User: The target is an ImmA/IrrE family metallo-endopeptidase from Eubacteriales, possibly just one domain of it. Where does the starting nanobody sit?

Target: MRIPEKVKVLYKEYRISEQVNLHDEKGELFGQIHYLPQEIVLNADAAEEQKKATLVHEIVHALDEMYNIGLKEKQVEKLGTALYMLQKDNPGLFSE

Starting nanobody: QVQLVESGGGLVQAGGSLRLSCAASGRTFDAYGMGWFRQAPGKEREFVAVVIWRSGRTDYAHSVKGRFTISRDNAKNTVYLQMNSLKPEDTAVYYCAVKIPYNSYRLEYYWGQGTQVTVSS

The two are predicted to dock like this:
């Protein structure tokens, strides 16, 4: 899996960027999604595989938002991990 | 679990230097980086310096930039804090910290016991 510059989820496009010292008021984060400006931010200091797993986690949040699924944070965490491992173990599953 | 062993603290006169060291053992395989915080009496614990394992990137609190240098031992999970041009306001308990993933989206610090640094005028 490669980290693209953007991802389209239904009719919205989320741009993907990296930032050092990515944090909120509670501490440092691996990633963050901002729905209104349509941004996904990854921690620039993380390992490449961690960035990829985090991107899948944030994409699950985008899917939840766009399709009004109603996932809890713990479900997002588990589903994100599962989807990341699924695509890693099955290269080309989502390609031609 | 992770264990942090700090050393190098003590009493020094203003303008002097000290070198702190911290060795991490135990759960270090997913360590993100290591750093130093400090806490003066009656004040909140504040960030001092950090080094990121994978990139080697360092960052410093504004108050210590140019005077303090964080470094790591490439062969070990050990960091050093070289403290030069020490001032009385640098007097604090200095805590080593290691950053480790808490879950899929957060990192958390694990703390050492602290080492006292006292800078006399």
């Amino acid at each position: 899996m490669r980290i693209p510059e953007k991802v389209k989820v239904l009719y919205k496009e989320y741009r993907i960027s990296e930032q050092v010292n990515l944090h909120d008021e509670k501490g440092e984060l691996f990633g963050q999604i901002h729905y209104l400006p349509q941004e996904i931010v990854l921690n620039a200091d993380a390992a490449e595989e961690q960035k990829k797993a985090t991107l899948v986690h944030e994409i699950v949040h985008a899917l939840d938002e766009m399709y009004n699924i109603g996932l809890k944070e713990k479900q997002v965490e588990k589903l994100g991990t599962a989807l990341y491992m699924l695509q890693k173990d099955n290269p080309g599953l989502f390609s031609e | 679990q992770v264990q942090l062993v700090e050393s190098g603290g003590g009493l020094v006169q203003a303008g002097g230097s000290l070198r702190l060291s911290c060795a991490a053992s135990g759960r270090t395989f997913d360590a993100y980086g290591m750093g130093w915080f400090r806490q003066a009496p009656g004040k909140e614990r504040e960030f001092v310096a950090v080094v990121i394992w994978r990139s080697g990137r360092t960052d410093y609190a504004h108050s210590v930039k140019g005077r303090f240098t964080i470094s790591r031992d490439n062969a070990k999970n050990t960091v050093y804090l070289q403290m030069n041009s020490l001032k009385p306001e640098d007097t604090a308990v200095y805590y080593c910290a290691v950053k480790i993933p808490y879950n899929s989206y957060r990192l958390e610090y694990y703390w050492g016991q602290g080492t006292q640094v006292t800078v006399s005028s």

Expert: In the model, its CDR2 meets target loop residues V20, N21, D45 and A47, and its CDR1 touches target F30, D45 and A46. CDR3 follows the target loop from D24 to F30 and reaches helical E73 and E77. Numbering is sequential along each chain, not by an antibody scheme. Every structure, and every verdict on binding, is computed rather than measured.

User: Each round mutates the best design so far, the incumbent. Does L107I in CDR3 tighten or loosen the modelled complex?

Expert: It tightens it and becomes the incumbent. Both residues pack against target E28 and F30 and share a backbone hydrogen bond with E28. The gains lie nearby: binder N103, S104 and Y105 newly engage target E77, T54 and H57, respectively. Branching closer to the backbone may help seat CDR3.

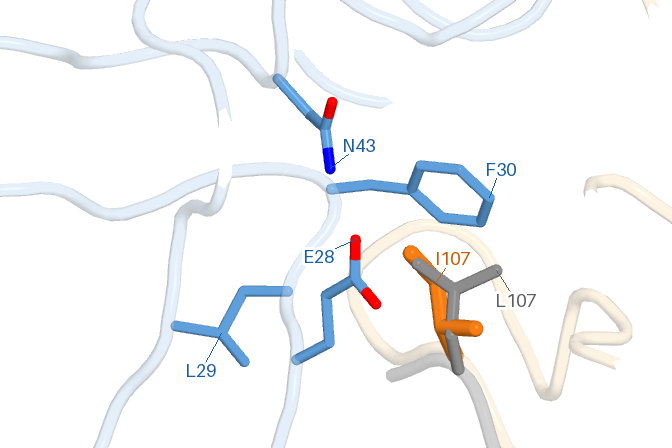
L107I beside target E28, L29 and F30, with the old side chain gray, the new one orange and target residues blue. Each close-up shows one of several predicted models, with close polar atoms joined by dashes; the description keeps to bonds found in a majority of the models.

User: Would Y32F/Y109N disrupt binding?

Expert: No, predicted binding improves, and both are kept. In CDR1, F32 still rests on target F30 and D45 but gives up the tyrosine's hydrogen bonds to E28 and N43. Position 109 loses its bond to target E28, while binder I107 gains contact with L29. This round cannot divide the credit.

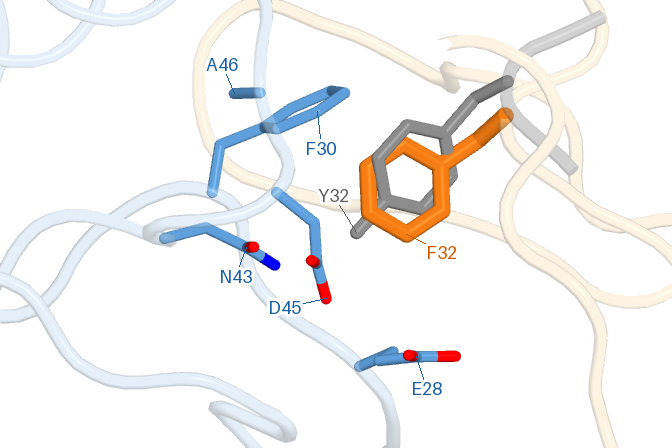
Y32F near target E28, F30, N43 and D45.

User: Does the reversal F32Y improve complementarity?

Expert: No, predicted binding worsens, so F32 stays. The hydroxyl bonds to target N43 again, but binder R57 and D59 both lose their hydrogen bonds to target N21. Accommodating the hydroxyl may shift CDR2.

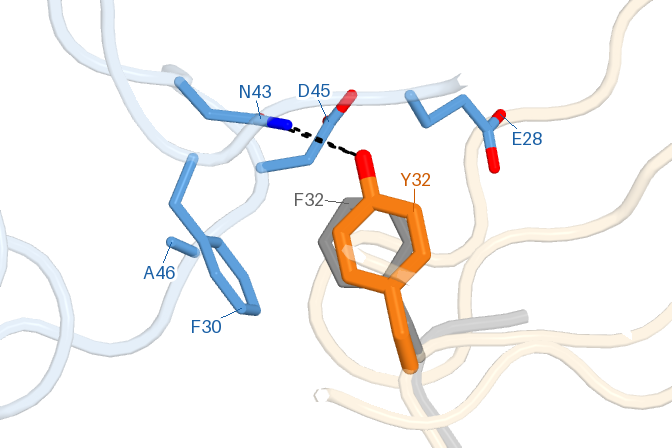
F32Y near target F30, N43 and D45.

User: Is F32H/S55K expected to tighten or loosen the complex?

Expert: It loosens the modelled complex greatly and is dropped. H32 bonds to target E28 but leaves F30. In CDR2, S55 only grazes target D45, whereas K55 bonds to the A44 backbone and brings its positive charge near target K51. Lost ring packing and repulsion could both contribute.

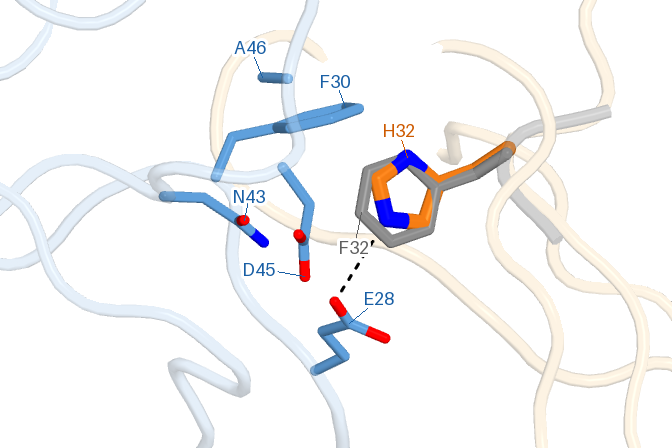
F32H near target E28, F30 and D45.

User: Would R57L/N103H disrupt the interaction?

Expert: Yes, severely in the prediction, which finds no reliable pose. In the incumbent, R57 lies against target V20, hydrogen-bonds to N21 and forms a salt bridge with D45, while binder N103 touches target E77. Leucine cannot make those polar bonds, though either mutation could be responsible.

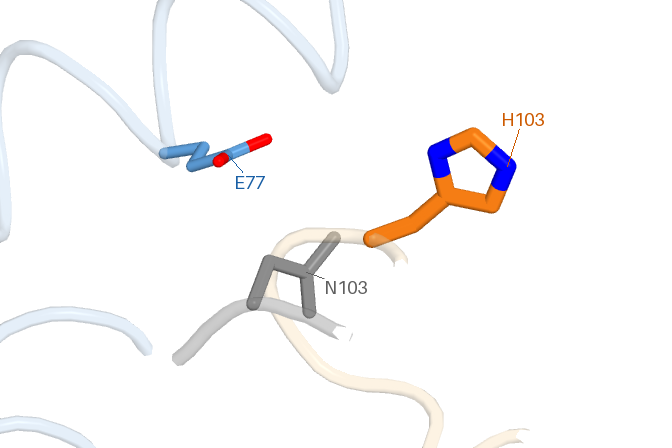
N103H beside target E77.

User: Does R57Q/K99E give a better fit?

Expert: No, predicted binding is far worse, again without a trustworthy placement. The pair removes two salt bridges, binder R57 to target D45 and binder K99 to target E28. A glutamate at 99 would probably also repel E28.

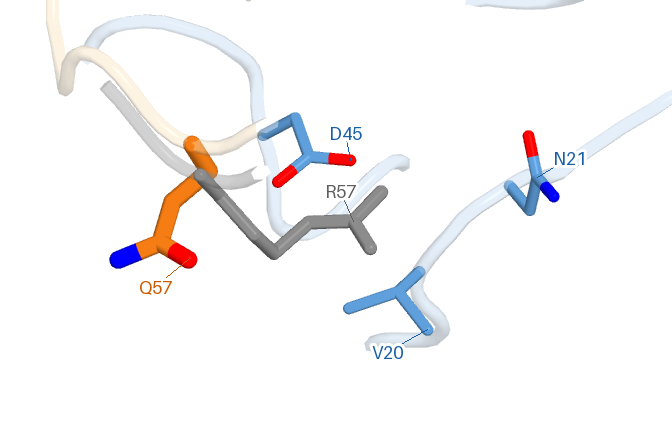
R57Q near target V20, N21 and D45.

User: In the model, does P101L tighten or loosen things?

Expert: It loosens the complex so much that the binder cannot be confidently placed. P101 rests against target F30. Leucine is also nonpolar, but bulkier and without proline's backbone constraint, so CDR3 may lose its shape or its fit.

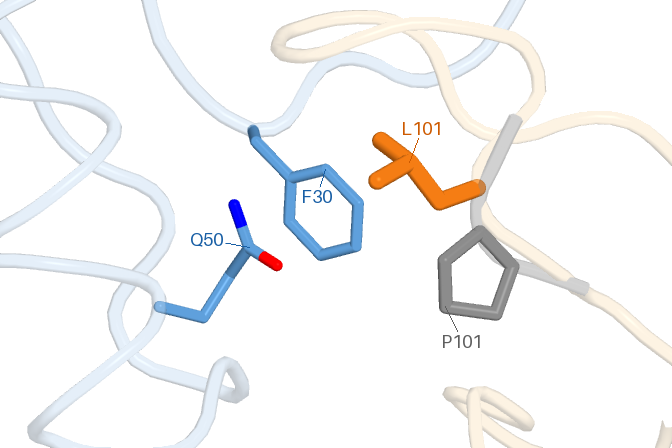
P101L near target F30 and Q50.

User: Would D59H disturb binding?

Expert: Yes, predicted binding falls sharply. Binder D59 hydrogen-bonds to target N21, while histidine instead touches V20 and bonds to D45. Binder R57 loses its hold on V20 and N21, suggesting that histidine crowds out a valuable neighbor.

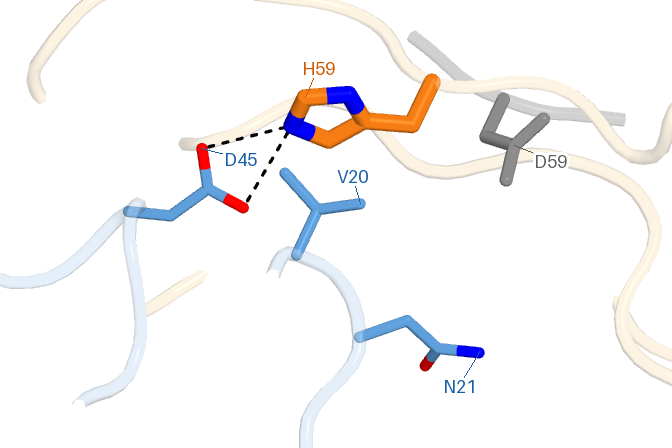
D59H near target V20, N21 and D45.

User: Does F32I improve the interface?

Expert: No, it is predicted to bind much worse. Isoleucine still touches target F30 and D45, yet binder R57 and D59 lose their bonds to target N21. Hydrophobicity alone seems insufficient, so the ring's shape may matter.

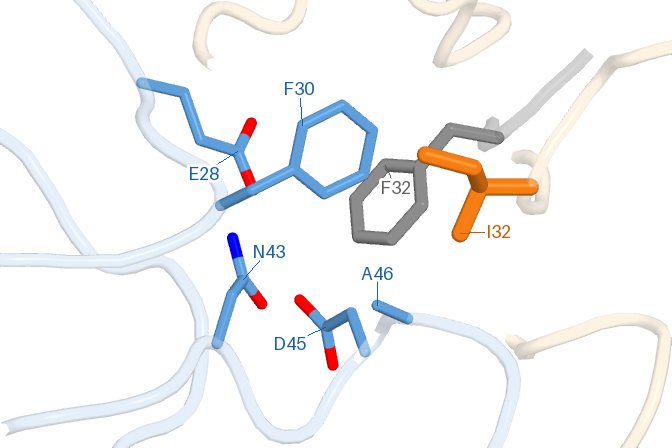
F32I near target F30 and D45.

User: Does R54Y/I107L make the computed complex tighter or looser?

Expert: Looser, so the incumbent stands. In CDR2, Y54 leans on target A47 just as arginine does. L107 loses isoleucine's contact with target L29, and binder N103 and S104 lose their links to target E77 and T54. That echoes the first round, although R54Y may contribute.

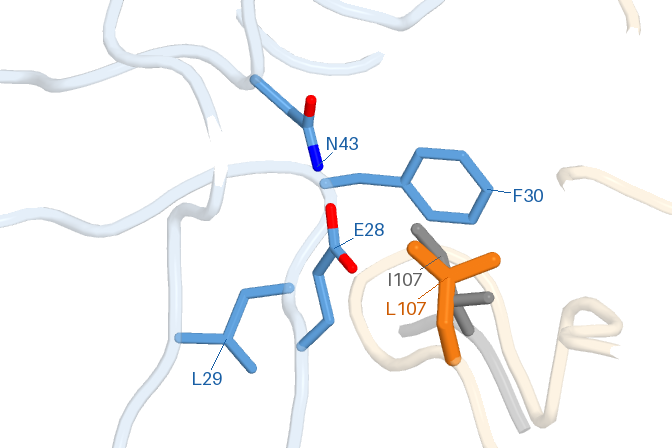
I107L beside target E28, L29 and F30.

User: Would A31I/S104N disrupt binding?

Expert: No, it enhances predicted binding and becomes the incumbent. Binder position 31 has no stable target contact before or after. S104 hydrogen-bonds to target Q50, T54, H57 and E77, largely through its backbone. N104 keeps Q50 and T54, trades the others for T81, and packs against A53. Binder R54 gains bonds to the target's D45 and A46 backbone, and binder N103 to E77. The longer amide may suit these helices, but neither mutation is tested alone.

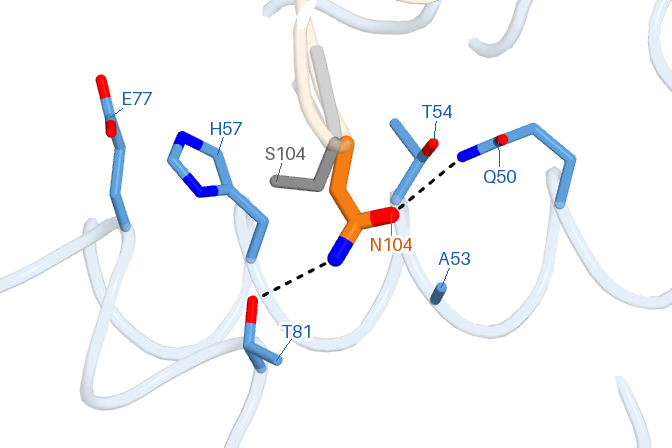
S104N among target Q50, A53, T54, H57, E77 and T81.

User: Does Y105F improve complementarity?

Expert: No, predicted binding is about the same, and Y105 stays. Phenylalanine keeps the backbone bond to target F30 and the packing on H57 and E73. It loses the hydrogen bond to E73 and adds contact with E77, so the hydroxyl looks dispensable.

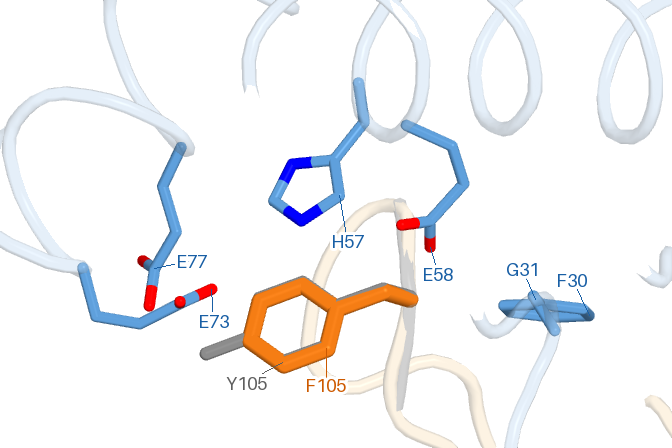
Y105F near target F30, H57, E73 and E77.

User: Does S55Y/I107L tighten or loosen the predicted complex?

Expert: It loosens it considerably. Y55 lies on target D45 and A46, where serine hardly reaches, and binder R54 loses its bonds to their backbone. L107 again lets go of target L29. The tyrosine may displace R54, but the two effects are not separated.

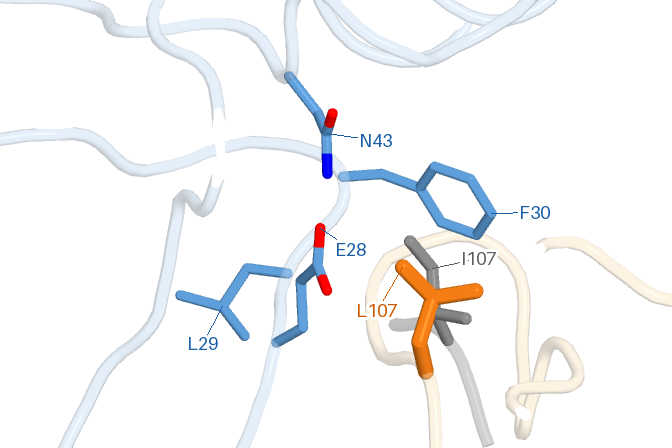
I107L near target E28, L29 and F30.

User: Would R54V/I107L disrupt the complex?

Expert: Yes, predicted binding weakens. Valine cannot reproduce arginine's bonds to the target's D45 and A46 backbone and only brushes A47. L107 loses target L29 as well, so both are plausible costs.

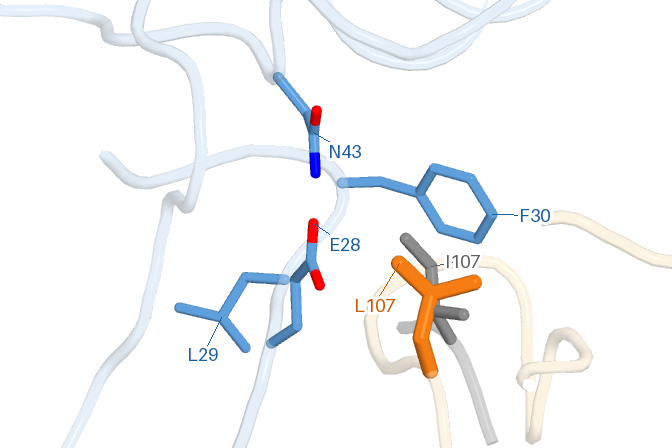
I107L alongside target E28, L29 and F30.

User: Does F32L fit the target better?

Expert: No, modelled binding is far poorer. Leucine keeps target F30 but loses D45. Binder R54 loses its bonds to the target backbone, and binder R57 its bond to N21. Phenylalanine may hold the spacing that CDR2 needs.

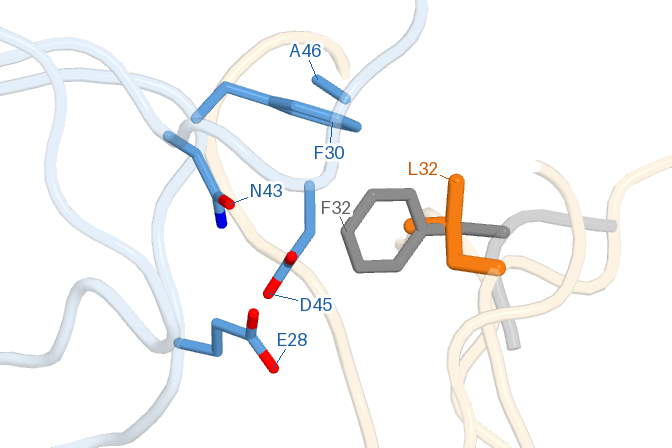
F32L near target F30 and D45.

User: Is the modelled complex tighter or looser with R54V/N104F?

Expert: Looser, and the pair is discarded. V54 has no lasting target contact. F104 packs against target A53 and T81 and keeps the backbone bond to T54, but loses asparagine's hydrogen bonds to Q50 and T81. Both mutations remove polar contacts, so either could explain the decline.

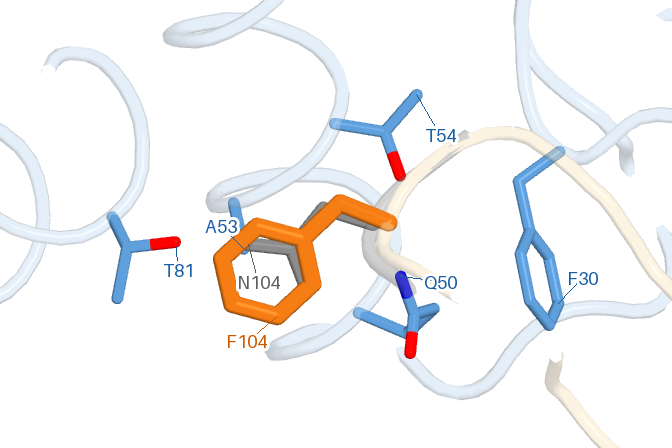
N104F near target Q50, A53, T54 and T81.

User: Would F32L/R106M disrupt binding?

Expert: Yes, drastically in the prediction, with no dependable pose. Binder R106 forms a salt bridge with target D24 and lies along K26 and L29, and methionine cannot supply that charge. F32L is already costly alone, so R106M's share is uncertain.

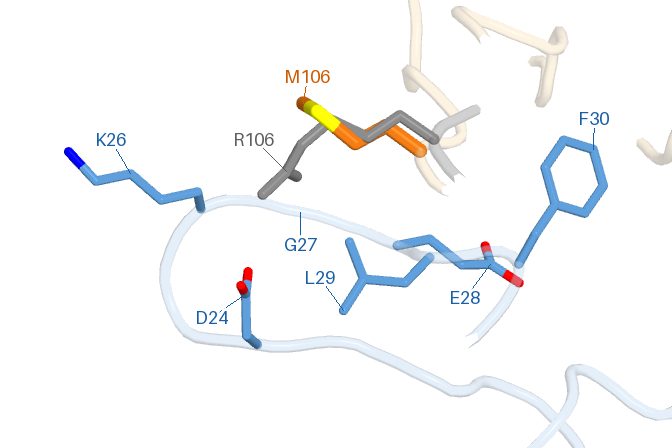
R106M near target D24, K26 and L29.

User: Does S55K/I107H improve complementarity?

Expert: No, predicted binding is much worse, and no convincing arrangement emerges. Histidine puts a polar ring where I107 nestles against target E28, L29 and F30, and K55 may again approach target K51. Either could be the cause.

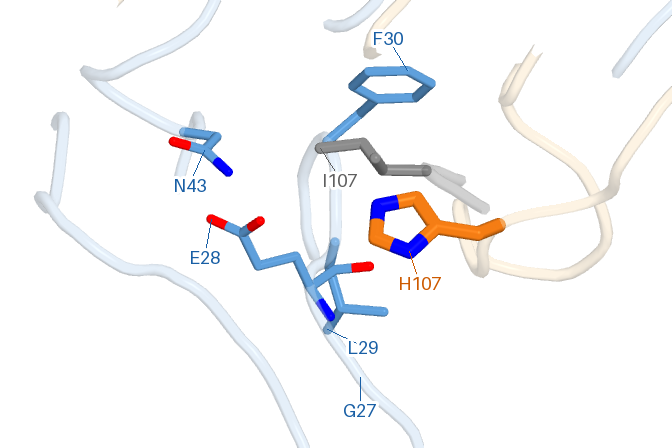
I107H near target E28, L29 and F30.

User: Which design comes out best?

Expert: The one carrying A31I/Y32F/S104N/L107I/Y109N. It is predicted to bind far better than the start, with moderate confidence in its interface.

Final nanobody: QVQLVESGGGLVQAGGSLRLSCAASGRTFDIFGMGWFRQAPGKEREFVAVVIWRSGRTDYAHSVKGRFTISRDNAKNTVYLQMNSLKPEDTAVYYCAVKIPYNNYRIENYWGQGTQVTVSS

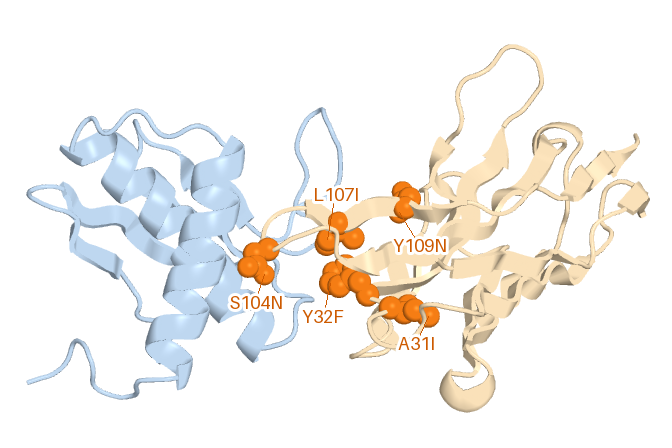
The whole final complex, with the target pale blue, the binder pale orange and side chains that differ from the start as orange spheres.

User: What does this target want from a binder?

Expert: The predictions favor close packing around target F30, using phenylalanine at binder 32, proline at 101 and isoleucine at 107, with binder 105 and 107 bonding backbone to backbone with target F30 and E28. Either tyrosine or phenylalanine serves at 105.

Around that core, the best model pairs binder R57, K99 and R106 with target D45, E28 and D24. Binder D59 holds target N21, R54 grips the D45 and A46 backbone, and N103 and N104 bond to the helices. Of these polar residues, only D59 is tested alone.

The predictions disfavor tyrosine or aliphatic residues at binder 32, leucine at 101 and histidine at 59. From paired mutations, they also caution against large residues at 55 and removing the positive charges. A new hydrogen bond is no guarantee of better predicted binding, especially when CDR2 loses its hold on target N21.